User: The target is a DUF488 domain-containing protein from Alphaproteobacteria.

Target sequence: MPSVLYTVGYEGADIVHFLRTLQDCGIKRLIDIRDVPISRKRGFSKTALANALEEQGIAYIHLKALGDPKAGREAMRRGDYPAFLEIYSSHIATTEGQKALRKAVELAEESPSILLCYERSPTHCHRTVVAKEMALLTDFTVKNVGVNP

Starting minibinder: QEEEEEEEDEAEFEFDIYLYIFYIKRLLRILKQLEEEGADPATQRRRRARQRRFLPRLARQFRQALAKFRRRRFSQ

Predicted complex (target, then binder):
């Protein structure tokens, strides 16, 4: 049975609507794929987010090795998409990246899981690459979710 | 204002094009590796089946990106 893999970005969202969106989708695990899980937006730094999710019955895990390294973030910001793709694909091809990718697959097969990053649009975010790499390893249907108001 | 929205639409679709090309190339490399590995039929069946499912999904995602771009650029 193909699993469903969700993705979400929290740009422009508040924590209350974010959590509601996750509950509406039936999410049981959030996989944080931020390189640096720190945010000035209330509720979205690692510890605060993990605590808020736990109160909702949602497990939290941070897979830093799936994060977008600084050079990749810089390439994306300047619109150099070929550079972003080469930098990020090289990063995720490392031993650590591949271990984290396989862990993400295992977790997403166990229960409804959502990949978290910042950007609202999946199109300019490394989560799109993570989702495709996971789909190369196992049969996922990917759903990109927006935060409901 | 409208010019910025058009530039953002173009940039978004440009990324979608590069992403599509990137994964087409990656699939070609995977298929080449499968041919070079030779004689593990069970592994080849599993990988080939996965590639057959991945490609239609990749193509559908790109068609959706193109349709979105056309709606934003042309009268609806």
């Amino acid at each position: 049975m193909p699993s469903v893999l969700y993705t979400v970005g929290y740009e422009g969202a508040d924590i209350v609507h974010f959590l509601r969106t996750l509950q509406d989708c039936g999410i049981k695990r959030l996989i944080d794929i931020r390189d640096v899980p720190i945010s000035r937006k209330r509720g979205f730094s690692k510890t605060a987010l993990a605590n808020a999710l736990e109160e909702q019955g949602i497990a939290y895990i941070h897979l830093k090795a799936l994060g977008d390294p600084k050079a990749g973030r810089e390439a994306m910001r300047r619109g150099d998409y070929p550079a972003f793709l080469e930098i990020y694909s090289s990063h995720i091809a490392t031993t650590e990246g591949q271990k984290a990718l396989r862990k993400a697959v295992e977790l997403a097969e166990e229960s409804p899981s959502i990949l978290l990053c910042y950007e609202r649009s999946p199109t300019h975010c490394h989560r799109t690459v993570v989702a495709k790499e996971m789909a190369l390893l196992t049969d996922f249907t990917v759903k990109n979710v927006g935060v409901n108001p | 204002q409208e010019e910025e929205e058009e530039e953002e639409d173009e940039a978004e679709f440009e990324f979608d094009i590069y992403l599509y090309i990137f994964y087409i190339k990656r699939l070609l490399r995977i298929l080449k590796q499968l041919e070079e590995e030779g004689a593990d039929p069970a592994t080849q069946r599993r990988r080939r089946a996965r590639q057959r499912r991945f490609l239609p999904r990749l193509a559908r995602q790109f068609r959706q990106a193109l349709a979105k771009f056309r709606r934003r650029r042309f009268s609806q």

All structures and outcomes here come from computation, and none is a laboratory measurement.

The first trial makes the binder replacements E12A, L19I and F22Y. What happens?

Expert: Predicted affinity is much lower, so the starting design remains the baseline. In its first helix, Glu12 hydrogen-bonds to target Thr123, Leu19 rests against target Thr128 and Lys132, and Phe22 meets target Leu85 and Ser89. Losing a polar partner, moving a branch point or adding a hydroxyl could each disturb that face, but the variant has no reliable placement to inspect.

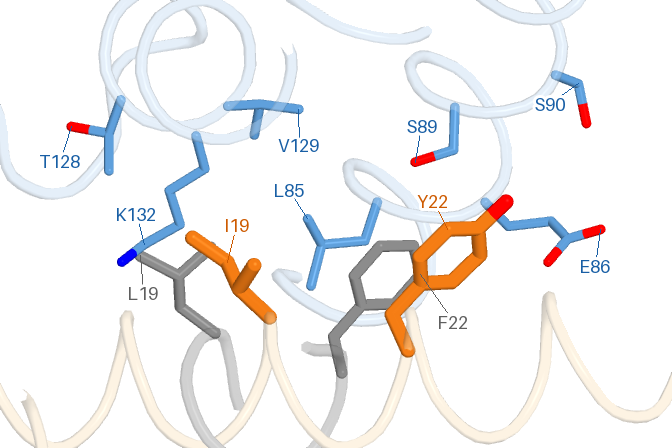
L19I and F22Y near target Leu85, Ser89, Thr128 and Lys132, with old side chains gray, new ones orange and target residues blue. Throughout, dashed lines are the polar contacts of just the one model drawn; some don't hold up in repeat predictions, and the text doesn't count them.

User: What about Q1S, D9A, Y18H and I30L?

Expert: The baseline stays, as predicted affinity is lower. Binder positions 1 and 9 make no lasting contact before or after, and His18 meets target Tyr81 and Pro82 as tyrosine does. Leu30, however, loses isoleucine's contact with target Leu136. Binder Phe15 also trades target Met76 and His124 for Thr128, and other hydrogen bonds shift, so the cost may be spread out.

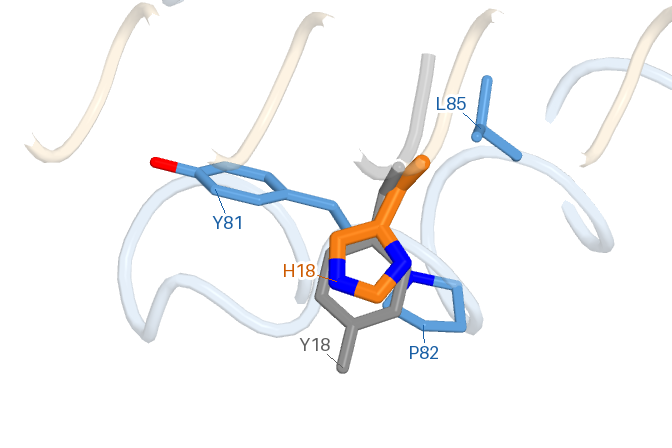
Y18H beside target Tyr81, Pro82 and Leu85.

User: How do E12I, L27M, R50E and F54Y fare?

Expert: They give much lower predicted affinity and no dependable complex. In the baseline's second helix, Arg50 hydrogen-bonds to the backbone of target Leu136 and Leu137, which glutamate cannot do as a donor. Binder Phe54 lies against target Lys132, Ala135 and Leu136, a largely nonpolar patch that may not suit a hydroxyl. Ile12 also removes a hydrogen-bonding group, while position 27 is peripheral.

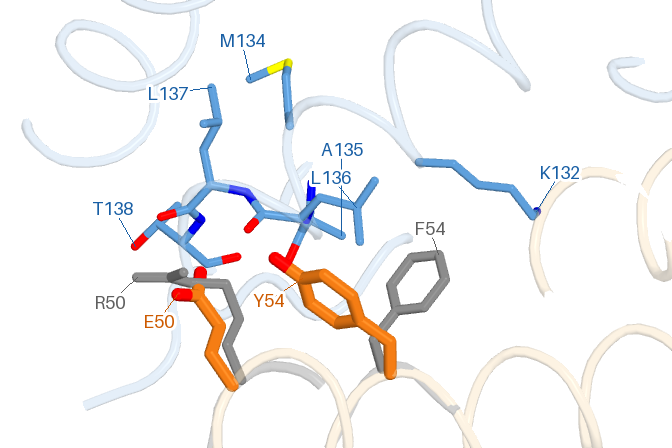
F54Y and R50E overlaid on the baseline's pose, near target Lys132, Ala135, Leu136 and Leu137.

User: And E12D, D16Y, R50P and R57K?

Expert: Predicted affinity is far lower, and the binding position is uncertain. Proline removes binder Arg50's hydrogen-bonding side chain and probably strains the second helix. Asp12 shortens the reach to target Thr123, and Tyr16 adds bulk beside it. Lys57 keeps the charge that pairs with target Asp139, but whether that salt bridge survives is unknown.

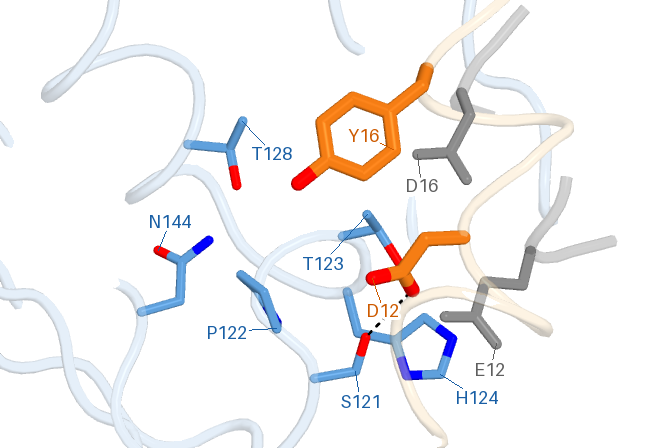
E12D and D16Y near target Ser121, Thr123 and His124.

User: What comes of A11R, Y18H, Y23F and R26K?

Expert: Lower predicted affinity, without a trustworthy arrangement of the chains. In the baseline, binder Tyr23 hydrogen-bonds to target Glu133 and Arg26 forms a salt bridge with it. Lysine retains the charge, but phenylalanine lacks the hydroxyl, which makes Y23F a plausible cause. The replacements at 11 and 18, both beside target Tyr81, cannot be judged separately.

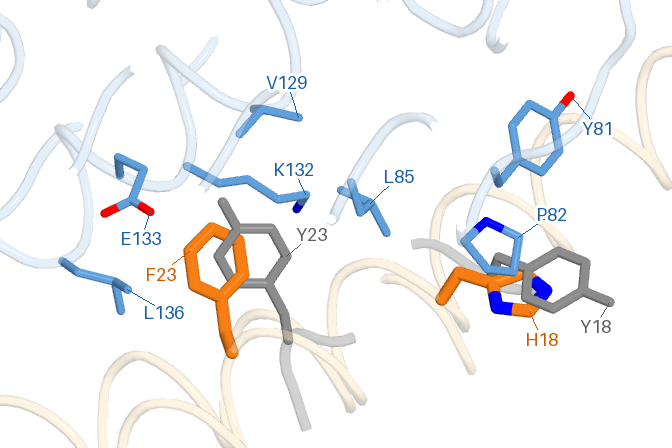
Y23F and Y18H near target Tyr81, Pro82, Lys132 and Glu133.

User: What do E14M and Q51L do?

Expert: Predicted affinity is higher, and both enter the baseline. Binder position 14 still lies against target Tyr81, now with an uncharged side chain that may suit the aromatic ring better. Position 51 only grazes target Leu136 either way, and binder Phe15 loses contact with target His124. The contacts alone do not explain the gain or say which replacement earns it.

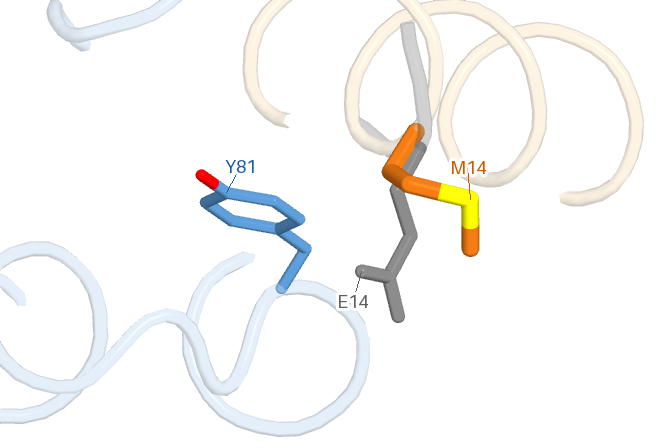
E14M beside target Tyr81.

User: On that baseline, what about Y18W, L19Y, R50Q and L58W?

Expert: These are dropped, with much lower predicted affinity and no well-defined complex. Binder Leu19 and Leu58 meet target Lys132 from different helices, and large rings at both could crowd it. Trp18 adds bulk by target Tyr81 and Pro82, while Gln50 may not reach the target Leu137 backbone as arginine does.

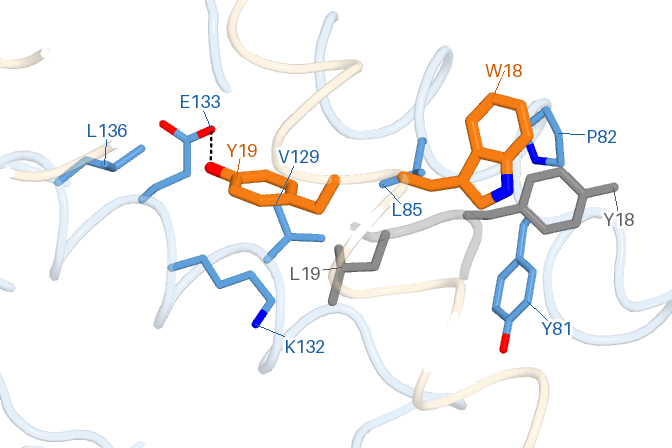
L19Y and Y18W near target Tyr81, Pro82, Leu85 and Lys132.

User: How about F15E, D16T, L19Q and Y23L?

Expert: Predicted affinity is again far lower, and the binder has no settled placement. Its Phe15 normally nestles among target Met76, Tyr81, Phe84 and Thr123, where a carboxylate would probably be costly to bury. Gln19 makes another nonpolar contact polar, and Leu23 cannot hydrogen-bond to target Glu133. Position 16 only skims the target in the baseline.

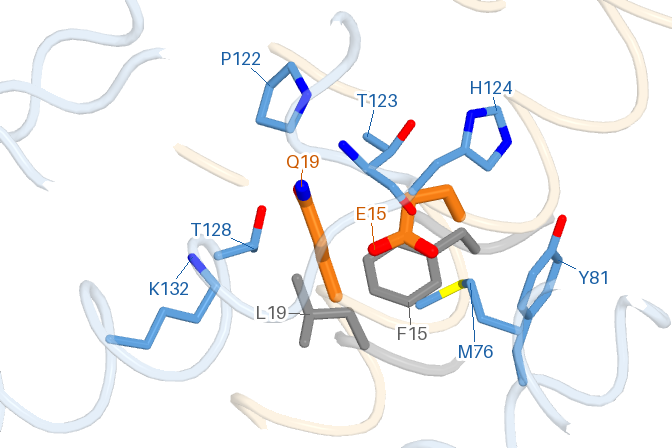
F15E and L19Q overlaid on the baseline's pose, near target Met76, Tyr81, Thr123 and Lys132.

User: What happens with F22Q and L58Y?

Expert: The pair has much lower predicted affinity. Binder Gln22 still meets target Leu85 and Ser89, but Tyr58 leaves target Lys132 and merely brushes Leu136. The whole binder shifts: its Phe15, Tyr18 and Leu19 gain contact with target Leu85, while Met14 loses target Tyr81 and Phe15 loses target Met76. The new contacts apparently do not repay the lost fit.

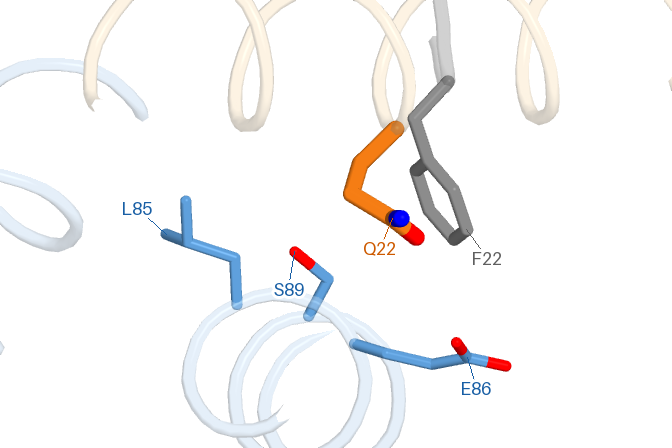
F22Q near target Leu85, Glu86 and Ser89, with the old binder overlaid on the new pose.

User: And E12A, F15Y, I30V and F54L?

Expert: Predicted affinity comes out lower. Binder Tyr15 keeps phenylalanine's partners and adds a hydrogen bond to target Thr128, and Ala12 sits against target Thr123. But Val30 loses its slight touch on the target, and Leu54 only grazes target Ala135, giving up Lys132 and Leu136. Binder Arg53 and Gln61 also lose their bonds to target Asp139 and Lys132, respectively. A looser second helix may outweigh the additions.

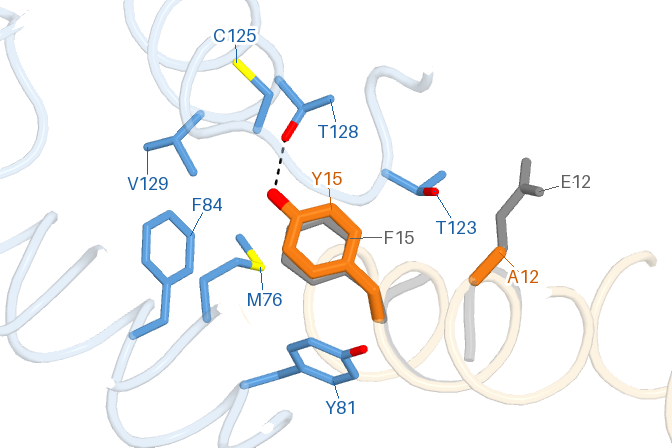
F15Y and E12A near target Met76, Tyr81, Phe84, Thr123 and Thr128.

User: What about Y18H with F54A?

Expert: That gives far lower predicted affinity. Binder His18 preserves the contacts with target Tyr81 and Pro82, whereas Ala54 no longer reaches target Lys132, Ala135 or Leu136. The salt bridge from binder Arg57 to target Asp139 also disappears. Losing the ring at 54 is the likelier cause, though it is not tested alone.

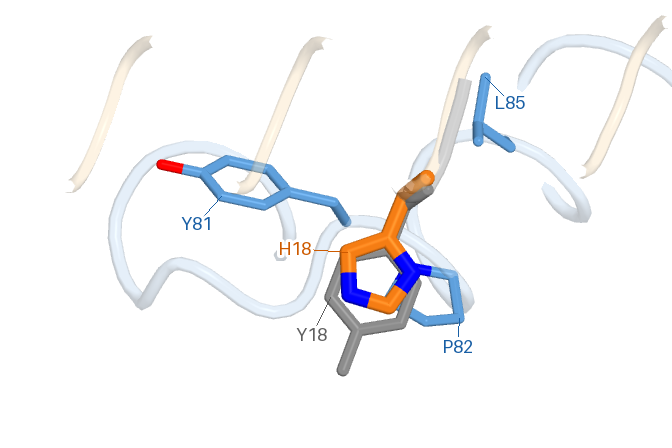
Y18H next to target Tyr81, Pro82 and Leu85.

User: How do D16L and L19W turn out?

Expert: Predicted affinity is much lower, with no credible docking. Binder Asp16 makes only glancing contact with target Thr123, while Leu19 lies against target Lys132. Tryptophan may be too large there, but isoleucine and glutamine also appear in variants that fare poorly, suggesting a need for leucine's particular shape and nonpolar character.

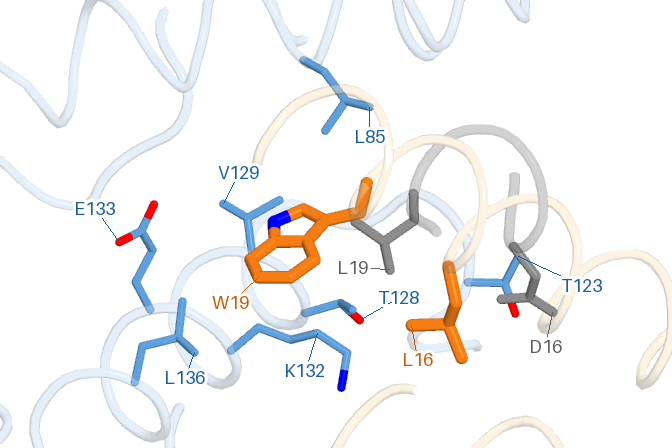
L19W and D16L near target Thr123, Thr128, Val129 and Lys132.

User: What of Y18H, L19T, R57Q and L58A?

Expert: The baseline holds, since predicted affinity is far lower and the complex is poorly defined. Thr19 and Ala58 shrink both binder leucines that meet target Lys132, probably leaving its hydrocarbon stem less covered. Gln57 removes the charge facing target Asp139. His18's contribution beside target Tyr81 cannot be separated out.

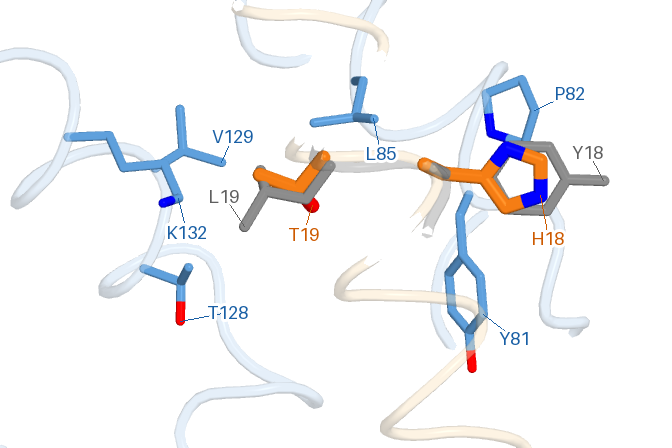
Y18H and L19T near target Tyr81, Pro82, Thr128 and Lys132.

User: And A11R, Y18H and L27I?

Expert: Predicted affinity is higher, making this the new baseline. Binder Arg11 lies against target Tyr81, which alanine only grazes, and His18 keeps target Tyr81 and Pro82. Ile27 loses a faint contact with target Leu136. Binder Glu8 gains a hydrogen bond to target His124, and Phe15 gains target Thr128. Those two gains also occur in the second trial, so Arg11's added contact is an appealing explanation, though unproven. Evidently Y18H can be tolerated.

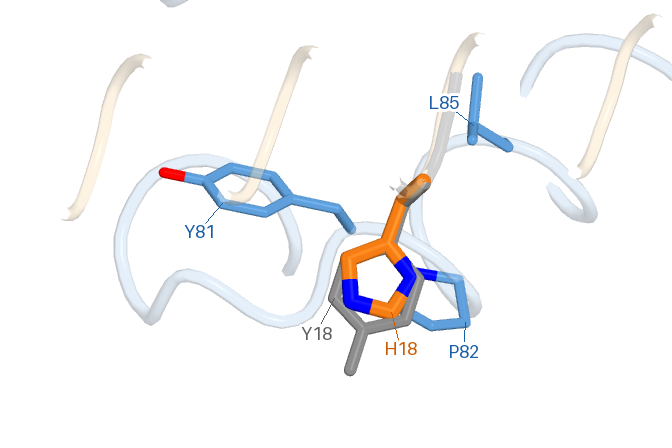
Y18H alongside target Tyr81, Pro82 and Leu85.

User: From there, what do F15A, F22Y, Y23M and I30L do?

Expert: They lower the predicted affinity. Binder Ala15 keeps only target Tyr81, losing Met76, Phe84, Thr123 and Thr128. Met23 keeps target Lys132 and Leu136 but loses the hydrogen bond to Glu133, which binder Tyr22 now bonds to instead. Leu30 stays marginal, and binder Arg53 loses its salt bridge to target Asp139. The hollow left at 15 probably costs more than Tyr22 restores.

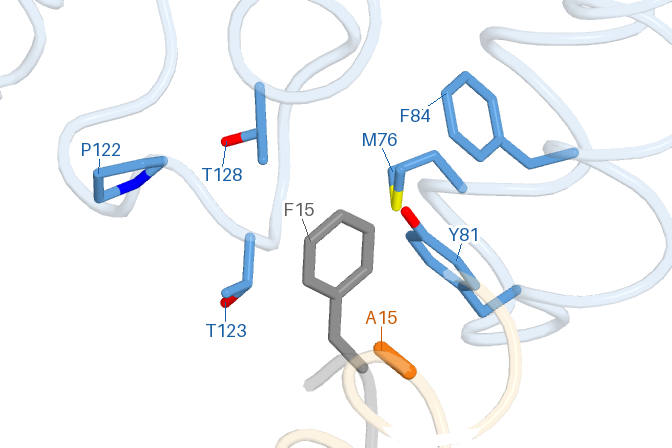
F15A among target Met76, Tyr81, Phe84, Thr123 and Thr128.

User: What about E3A, R26K, R57Q and Q61D?

Expert: All are carried forward, as predicted affinity is higher. Binder Asp61 turns a hydrogen bond with target Lys132 into a salt bridge, a plausible source of the gain. Lys26 retains the salt bridge to target Glu133 and the contact with Leu136, and position 3 stays off the interface. Gln57 gives up both the salt bridge to target Asp139 and a hydrogen bond to the Phe140 backbone, so these seem dispensable in this combination.

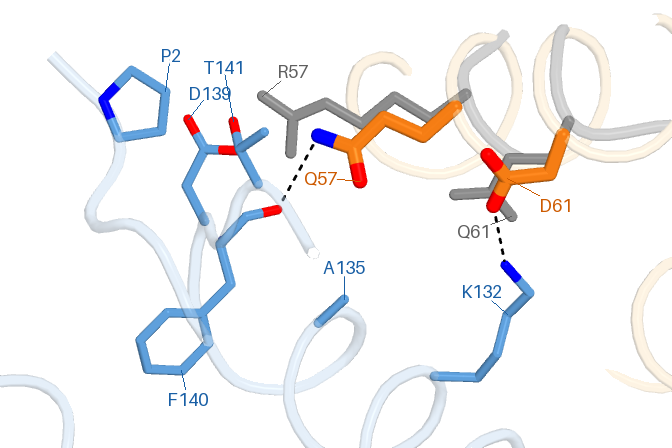
R57Q and Q61D near target Lys132, Asp139 and Phe140.

User: How do Y23F, L31I and L58A compare with that baseline?

Expert: Their predicted affinity is much lower. Binder Phe23 keeps its neighbors and adds target Val129, but cannot hydrogen-bond to target Glu133. Ala58 no longer reaches target Lys132, and position 31 makes no lasting contact either way. The missing hydroxyl, the missing leucine or both may be responsible.

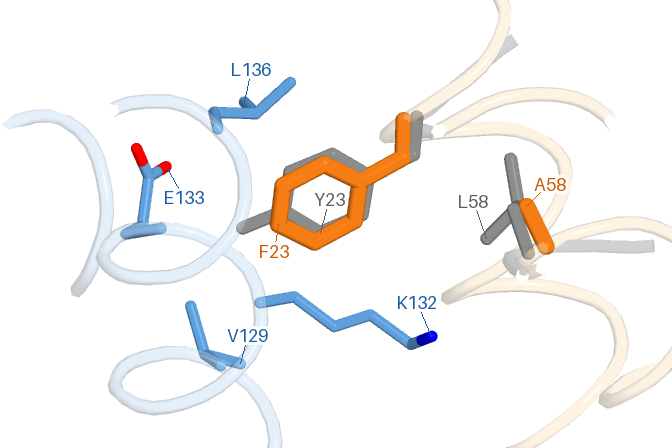
Y23F and L58A near target Val129, Lys132, Glu133 and Leu136.

User: And M14L, F22M, F54Y and L58F?

Expert: Predicted affinity is far lower, leaving the baseline unchanged. Binder Leu14 keeps target Tyr81 and Phe58 keeps target Lys132, but Met22 loses target Ser89 and Tyr54 loses target Lys132. Binder Arg50 also leaves target Leu136, while Arg11 gains a hydrogen bond to target Tyr81. These modest changes only partly explain so large a drop; the neighboring rings at 54 and 58 may fit poorly together.

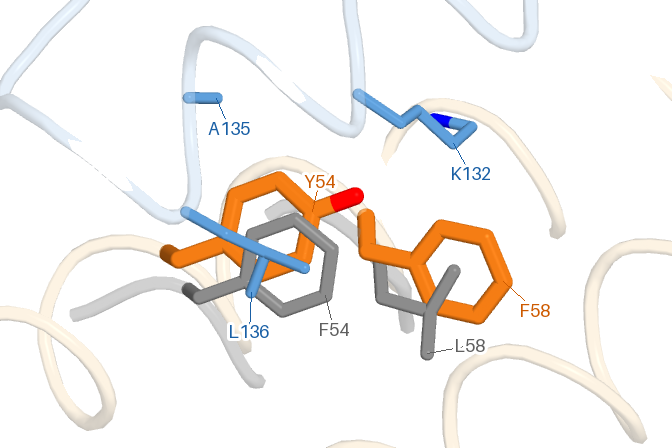
F54Y and L58F near target Lys132, Ala135 and Leu136.

User: Which design is best overall?

Expert: The one carrying E3A, A11R, E14M, Y18H, R26K, L27I, Q51L, R57Q and Q61D. Its predicted affinity is much higher than the starting design's, and its interface is modelled with confidence.

Final sequence: QEAEEEEEDEREFMFDIHLYIFYIKKILRILKQLEEEGADPATQRRRRARLRRFLPQLARDFRQALAKFRRRRFSQ

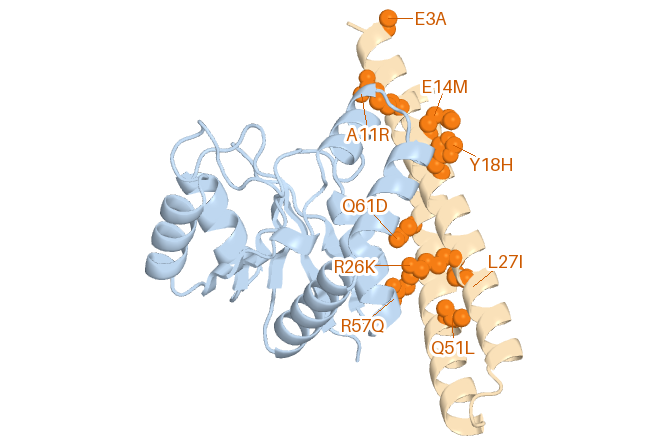
The whole final complex, with the target pale blue, the binder pale orange and side chains that differ from the start as orange spheres.

User: What does this target want from a binder?

Expert: The predictions favor nonpolar contacts from both helices, edged with polar partners, although no replacement is tested alone. On the binder's first helix, they favor Phe15 among target Met76, Tyr81 and Phe84, with Arg11, Met14 and His18 around target Tyr81. Binder Phe22 covers target Leu85 and Ser89, while Tyr23's hydroxyl and a positive charge at 26 engage target Glu133. Binder Glu8 and Glu12 supply hydrogen bonds to target His124 and Ser121.

On the second helix, they favor Arg50 at the target Leu137 backbone, Arg53 at target Asp139, Phe54 over target Ala135 and Leu136, and Leu58 with an acidic residue at 61 beside target Lys132.

They argue against shrinking or charging binder Phe15, removing Tyr23's hydroxyl, or replacing Phe22, Arg50 or Phe54. Leucine is also best kept at 19 and 58, even though Leu19 makes no steady contact in the final complex: every variant with another side chain at either position, larger or smaller, has much lower predicted affinity.